Antibody mutations at the surface of Gar1

The target was a putative Gar1-like small nucleolar ribonucleoprotein from the archaeal class Thermococci. The site was mostly a face of beta strands, bordered by loops and a short stretch of helix, and it carried several basic side chains. The binder was an antibody Fv.

Target sequence: MKRLGRVSHYAKQGFLIIRTNWVPSLNDRVVDKDLTFVGIIKDVFGPVKAPFVAVKPRVKKPESYVGSVLYVDNRNRKKGKETRPKKRRSRRPTPKRRG

Starting design: VH: EVQLVQSGAEVKKPGSSVKVSCKASGGTFSTYYFSWVRQAPGQGLEWMGAIIAISGYTNYAQKFQGRVTITADESTSTAYMELSSLRSEDTAVYYCAREPDGNQDLDYWGQGTLVTVSS VL: NFMLTQPHSVSESPGKTVTISCTRSSGSIGIRGVQWYQQRPGSAPTTVIYDNNKRPSGVPDRFSGSIDSSSNSASLTISGLKTEDEADYYCQSDGSRGRYMIFGGGTKLTVL

Backbone model:
């Protein structure tokens, strides 16, 4: 687990907003200190050194998390499937030189 | 540059209240947590509570619940701490501090306000 | 709630290394991050370590932080000790849900 930050507010668009000091991945899983699943990161915006993170909550009372510290749970992530570089696919035009 | 400037020293009688101000400049106010921490002479640091203005959320240490009120004024970028029913053991330097960008620690501290409670 | 226990004082000679401990009474230390503050007489505290082992900009790399899960403690280590390091040092960690701040009792470092 990695500390994301303390929830500053629950925005009218239905997101928990957290200021952090690092850039997490979109769709990262967000948990509380007890490893309860809280939601999914849907946006990262603002200054690179101090970004805001928008978390789409998956809990019934999301506003109750204001003031609490949340964490990214990346130990169960599916990111291992992201190992194929897009550059390799865009270089497939090399076979076209034969044509 | 971020600066926190607190109101001046105060001498108070037991049973009265004190309200200390903390004006923030050089940075964004409403989206940061501001904490109040006190230190009695020769003693350690004691967290009292915090506020974040954008949501109005406050939280207080149990020891001070019922005696402390922390408020914020977005228009003046100023946080306030009011402590009521003062006792001699409330004599301390009172600090405000702003939470750092995305970290758990306090990164900017006011200069401190000495509050002396004496009969 | 929990307590953070520090030694009351430590001392060491210039050029040597000192370690200040911070033991958490309940719950795992380090999960929420441990901060370390330096306070010189007459001054507000300043951060020397945050998030267990990270240094703010301007803090010399001779300051380091670590966690020992087996003893449920954090440590601040200052190598190459200088006379200007003589100060009070406080550890701090978050309480329930990260909503409270808990400070250790403080350690007076004397540089002899």
């Amino acid at each position: 687990m990695k500390r994301l930050g303390r929830v500053s507010h629950y925005a009218k668009q239905g997101f928990l907003i957290i200021r952090t000091n690092w850039v997490p991945s979109l769709n990262d899983r967000v948990v509380d200190k007890d490893l309860t699943f809280v939601g999914i990161i849907k946006d990262v915006f603002g200054p690179v050194k101090a970004p805001f993170v928008a978390v789409k909550p998956r809990v019934k009372k999301p506003e109750s998390y204001v003031g609490s510290v949340l964490y990214v749970d990346n130990r169960n992530r599916k990111k291992g499937k992201e190992t194929r570089p897009k550059k390799r696919r865009s270089r497939r035009p090399t076979p076209k030189r034969r044509g | 540059e971020v600066q926190l400037v607190q109101s001046g020293a105060e001498v108070k009688k037991p049973g009265s209240s004190v309200k200390v101000s903390c004006k923030a400049s050089g940075g964004t106010f409403s989206t940061y947590y501001f904490s109040w921490v006190r230190q009695a002479p020769g003693q350690g640091l004691e967290w009292m509570g915090a506020i974040i203005a954008i949501s109005g959320y406050t939280n207080y240490a149990q020891k001070f619940q019922g005696r402390v009120t922390i408020t914020a004024d977005e228009s003046t970028s100023t946080a306030y701490m009011e402590l009521s029913s003062l006792r001699s053991e409330d004599t301390a330097v009172y600090y405000c501090a702003r939470e750092p960008d995305g970290n758990q620690d306090l990164d900017y501290w006011g200069q401190g306000t000495l509050v002396t409670v004496s009969s | 709630n929990f307590m953070l226990t520090q030694p009351h004082s430590v001392s060491e000679s210039p050029g040597k290394t000192v370690t200040i401990s911070c033991t958490r009474s309940s719950g795992s230390i380090g999960i929420r991050g441990v901060q370390w503050y330096q306070q010189r007489p007459g001054s507000a505290p300043t951060t020397v370590i945050y998030d267990n082992n990270k240094r703010p900009s301007g803090v010399p790399d001779r300051f380091s932080g670590s966690i020992d899960s087996s003893s449920n403690s954090a440590s601040l280590t200052i190598s190459g000790l200088k006379t200007e390091d003589e100060a009070d040092y406080y550890c701090q960690s978050d309480g329930s849900r990260g909503r409270y701040m808990i400070f250790g009792g403080g350690t007076k470092l004397t540089v002899l």

Residues are numbered sequentially along each chain; those marked heavy-chain or light-chain belong to the antibody, and the rest to the target. Every structure and binding effect described here was predicted by computation, and none was measured.

In the starting model, the heavy-chain loops met target R3, R6, S8, H9, R19 and N21, while the light-chain loops reached K33 and the stretch from S64 to V69. Each step tested one mutation on the best design so far.

In the first step, the heavy-chain D101F substitution greatly reduced predicted affinity. The aspartate, in CDR-H3, had only grazed target R19, T20, N21 and A50. The variant could not be placed reliably on the target, so the contacts did not explain the loss.

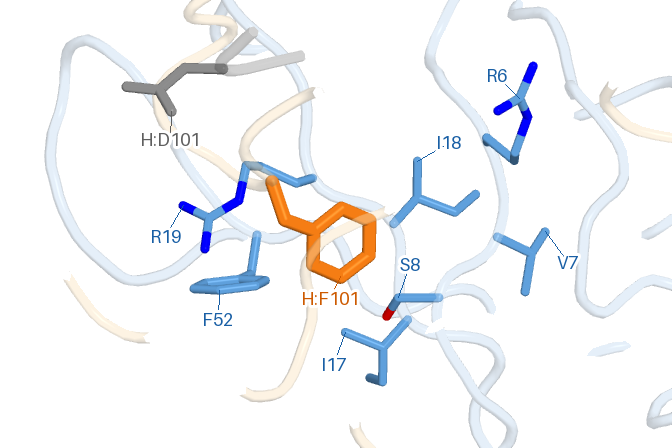
Heavy-chain D101F overlaid on the earlier pose near target R6, R19 and F52, with the old side chain gray, the new one orange and target residues blue. Only one of the repeated predictions is pictured each time, with dashes for its possible hydrogen bonds; the text follows the consensus of the predictions, so the two can differ.

The binder with heavy-chain S55R was predicted to fall far short of the starting design. This CDR-H2 serine had hydrogen-bonded to the backbone of target S8 and rested against H9. Arginine gave no dependable model of the complex. A small hydroxyl group can approach a backbone closely, and a long, charged side chain probably could not fit the same space.

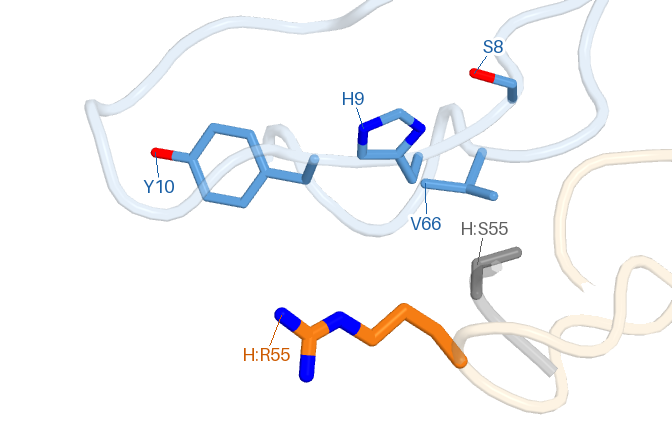
Heavy-chain S55R beside target S8, H9, Y10 and V66.

Relative to the starting design, heavy-chain E99D was computed to strongly disfavor complex formation. The CDR-H3 glutamate had been just within reach of target R6, and the variant's placement was uncertain. Aspartate keeps the negative charge but is one methylene shorter, which suggested that reach mattered here.

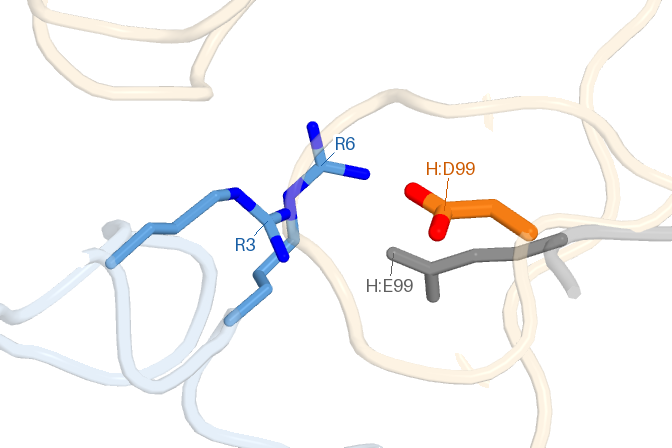
Heavy-chain E99D overlaid on the earlier pose, with target R3 and R6.

After light-chain I31L, the binder was predicted to hold the target more tightly than the starting design did. Both isomers made only glancing contact from CDR-L1 with target M1 and Y71. Elsewhere, however, heavy-chain E99 gained a salt bridge with target R6, and heavy-chain D101 settled against R19, so any benefit seemed indirect. The mutation was carried forward.

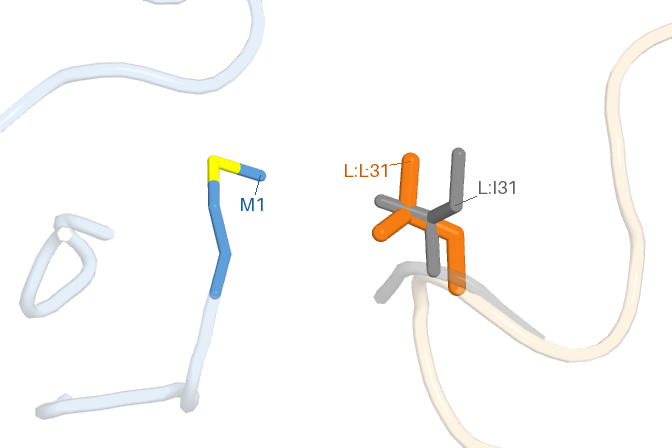
Light-chain I31L near target M1.

Tried again with light-chain L31 in place, heavy-chain D101F was predicted to weaken binding severely. The aspartate now lay against target R19 and A50, where its charge may have suited the arginine. Phenylalanine again yielded no trustworthy pose, leaving the cause unresolved, and the aspartate stayed.

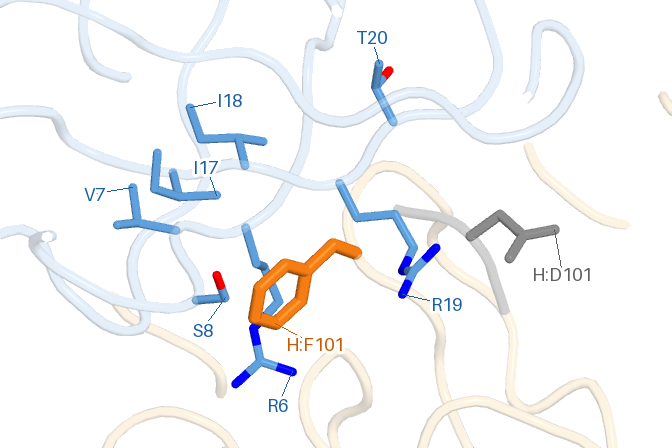
Heavy-chain D101F superimposed on the earlier pose near target I17, I18, R19 and T20.

With heavy-chain S55L, the modelled binder appeared to bind far less tightly. Leucine has no hydroxyl to replace the serine's hydrogen bond to the target S8 backbone, and no convincing complex emerged. A charged and a nonpolar replacement had now both fared badly, pointing to a need for small size, the hydrogen bond, or both.

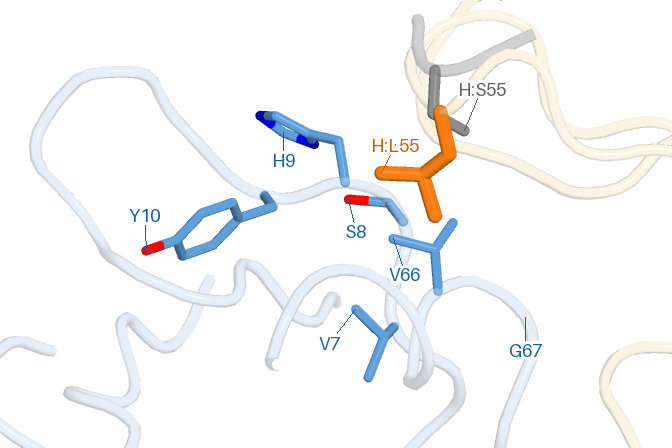
Heavy-chain S55L overlaid on the earlier pose near target S8, H9 and V66.

The light-chain R32F substitution enhanced predicted affinity. The CDR-L1 arginine had pressed against target K33, bringing two positive charges together. With phenylalanine there, the residue's backbone hydrogen-bonded to K33. Relief of repulsion was a plausible cause, though nothing showed that the ring itself was required.

The rest of the interface also adjusted. Heavy-chain T31, heavy-chain I52 and light-chain R97 gained packing against target S8, R6 and Y65, respectively. Heavy-chain T31 lost its hydrogen bond to R19, and heavy-chain Y33 lost those to the V7 and G67 backbones. The best design so far now carried light-chain I31L/R32F.

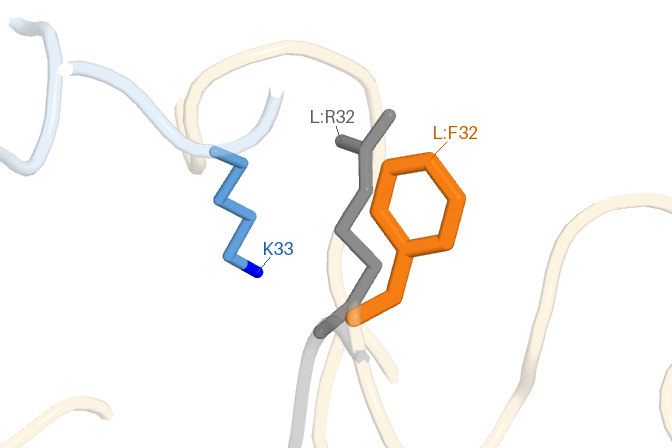
Light-chain R32F beside target K33, with the old binder laid onto the new pose.

The binder with heavy-chain T31N roughly matched the best design so far in predicted binding. The CDR-H1 threonine had touched target S8 and F52, whereas asparagine kept only F52. Light-chain F32 gained packing against K33, and heavy-chain D101 lost a backbone hydrogen bond to N21. Either small polar residue seemed acceptable, and threonine was retained.

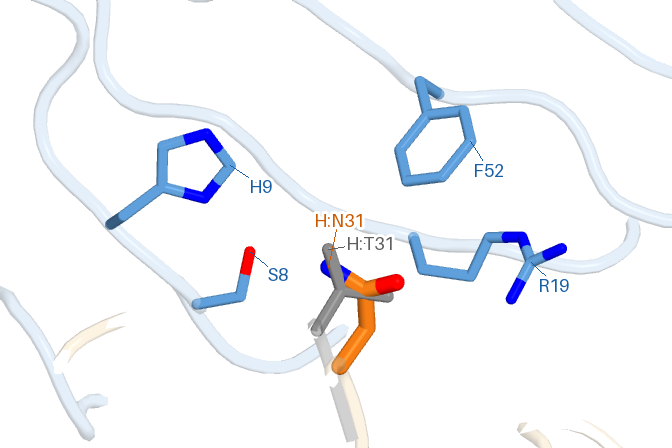
Heavy-chain T31N among target S8, H9, R19 and F52.

Relative to the best design so far, light-chain R99F was predicted to make complex formation much less favorable. This CDR-L3 arginine had formed hydrogen bonds to target S68 and the backbones of S64 and V66. Phenylalanine lay against R6 instead, and the antibody shifted, with heavy-chain T31, Y32 and I52 losing their packing against target S8, R19 and R6, respectively. The rigid ring may have been a poor fit for this polar patch, with effects that spread across the interface.

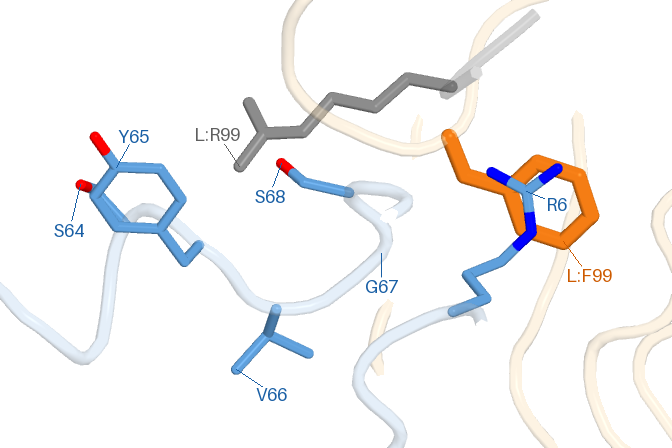
Light-chain R99F with target R6 and the stretch from S64 to S68.

After light-chain R97Y, the binder was expected to hold the target far more loosely. The arginine, also in CDR-L3, had lain along target Y65 and S68 while its backbone paired with that of V69. Tyrosine could in principle keep the backbone bond, so its broad ring or missing charge was the likelier problem. Without a reliable pose, these could not be told apart.

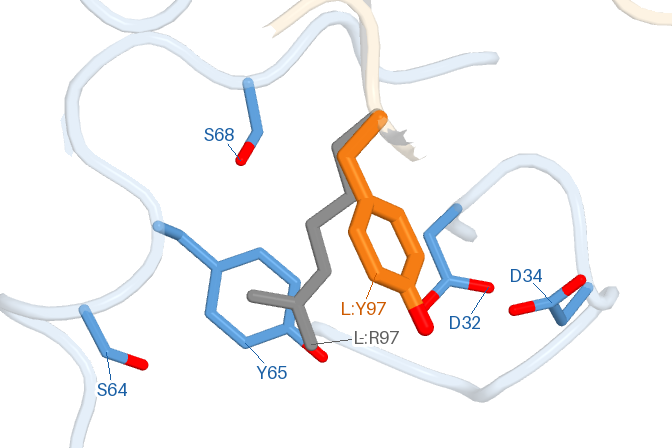
Light-chain R97Y overlaid on the earlier pose near target D32, D34, Y65 and S68.

In the next step, heavy-chain D101F, now on the light-chain I31L/R32F background, was predicted to strengthen binding greatly. The aspartate had made only a backbone hydrogen bond to target N21. Phenylalanine nestled against R19, T20 and A50, whose nonpolar portions can accommodate an aromatic ring. Heavy-chain T31 gained packing and a hydrogen bond with R19, and heavy-chain N103 bonded to N21. In exchange, heavy-chain Y32 and E99 lost packing against target R19 and R6, and light-chain F32 lost its backbone bond to K33.

The mutation was kept. Only light-chain R32F distinguished this variant from the previous attempt at heavy-chain D101F, so a change on one chain had reversed the predicted effect of a change on the other. Perhaps the adjusted interface left room for the ring.

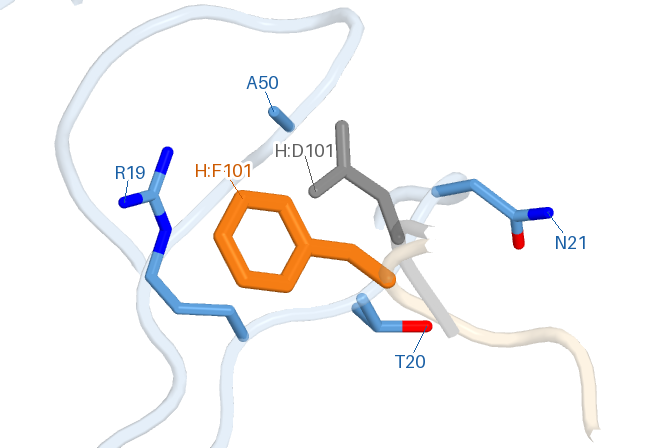
Heavy-chain D101F with target R19, T20, N21 and A50.

With light-chain R99T, the binder appeared in the prediction to bind about as tightly as before, and the mutation was not adopted. The arginine's hydrogen bonds to target S68 and the S64 backbone gave way to faint contacts with R6, G67 and S68, and heavy-chain F101 lost its packing against A50. Since those bonds seemed dispensable here, the earlier penalty for phenylalanine at light-chain position 99 more likely reflected its bulk or nonpolar character.

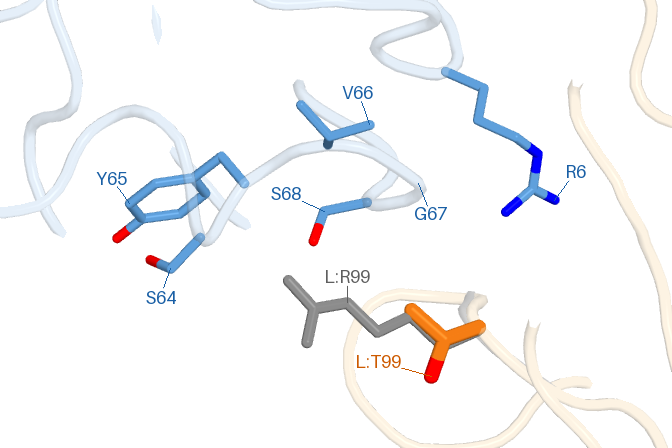
Light-chain R99T near target R6, S64, G67 and S68.

The heavy-chain Y33S substitution sharply reduced computed affinity. The CDR-H1 tyrosine had leaned on target R6, which serine scarcely reached. Heavy-chain T31 and I54 also lost packing against S8, and the former lost its hydrogen bond to R19. New contacts, including a hydrogen bond from heavy-chain Y57 to the V66 backbone, evidently did not compensate. Aromatic rings pair well with arginine, and this one may also have steadied the neighboring loops.

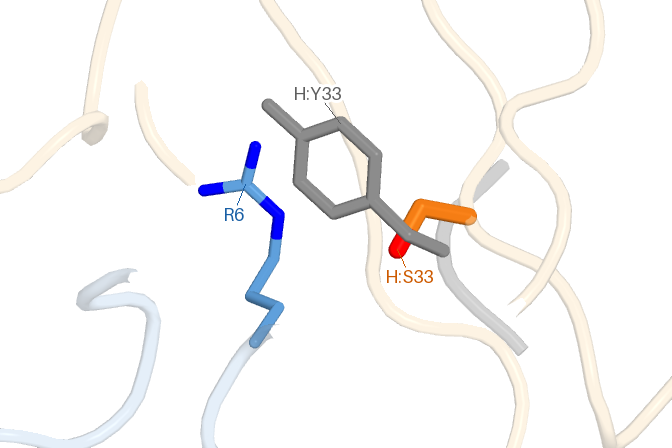
Heavy-chain Y33S beside target R6.

The binder with heavy-chain I54R was predicted to be about level with the best design so far. The CDR-H2 isoleucine had contacted target S8 and H9, and arginine kept H9, presumably through its long aliphatic stem. Isoleucine was retained, but this position appeared much more tolerant of arginine than the adjacent heavy-chain position 55.

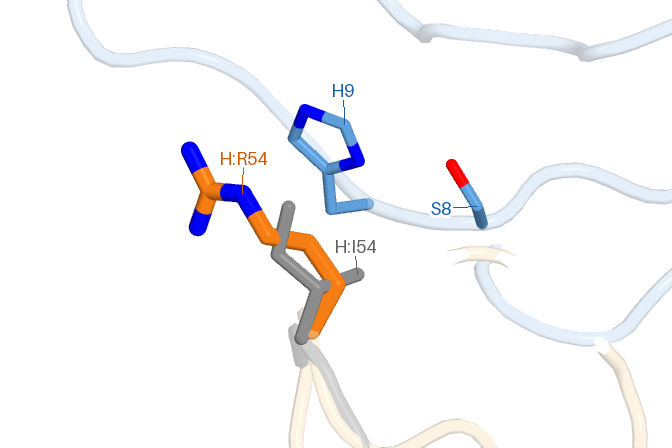
Heavy-chain I54R beside target S8 and H9.

Relative to the best design so far, the reversion light-chain L31I seemed to leave predicted complex formation essentially unaffected. Both residues hydrogen-bonded through their backbone to target K33, and isoleucine also packed against it. Leucine stayed, although its earlier advantage was no longer evident on this background.

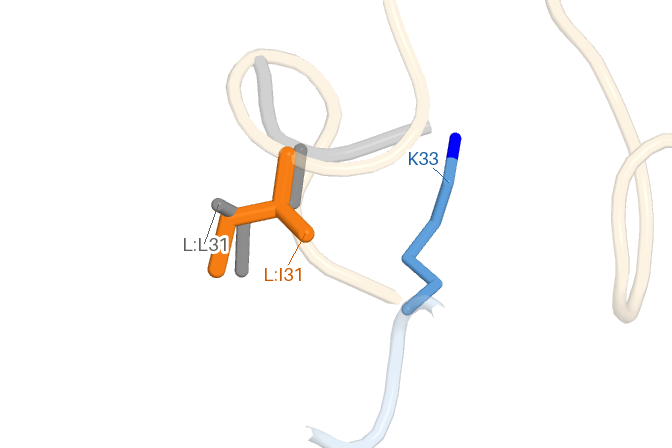
Light-chain L31I next to target K33.

The best design overall combined light-chain I31L/R32F with heavy-chain D101F. It ranked far above the start in predicted binding, and its interface was modelled with confidence.

Final design: VH: EVQLVQSGAEVKKPGSSVKVSCKASGGTFSTYYFSWVRQAPGQGLEWMGAIIAISGYTNYAQKFQGRVTITADESTSTAYMELSSLRSEDTAVYYCAREPFGNQDLDYWGQGTLVTVSS VL: NFMLTQPHSVSESPGKTVTISCTRSSGSIGLFGVQWYQQRPGSAPTTVIYDNNKRPSGVPDRFSGSIDSSSNSASLTISGLKTEDEADYYCQSDGSRGRYMIFGGGTKLTVL

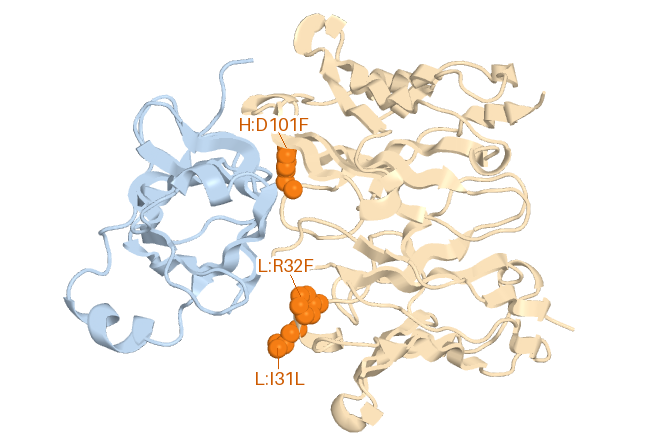
The whole final complex, with the target pale blue, the binder pale orange and the side chains that differ from the start as orange spheres.

Taken together, the predictions favored a binder that met the target's arginines with aromatic and acidic side chains. Heavy-chain Y33 supplied a ring against R6, and heavy-chain E99 supplied an acid long enough to form salt bridges with R3 and R6. Heavy-chain F101 covered R19, T20 and A50, but was favored only once light-chain F32 had replaced the positive charge beside K33. A small hydrogen-bonding serine was preferred at heavy-chain position 55, against the S8 backbone. Arginine was preferred at light-chain position 97, where it finally lay along Y65 and S68 and formed a salt bridge with target D32.

Position 31 on either chain and heavy-chain position 54 allowed some variation, as did light-chain position 99, which accepted threonine. The predictions argued against shortening heavy-chain Y33 or E99, enlarging heavy-chain S55, putting aromatic rings at light-chain positions 97 or 99, and leaving a positive charge at light-chain position 32, opposite target K33.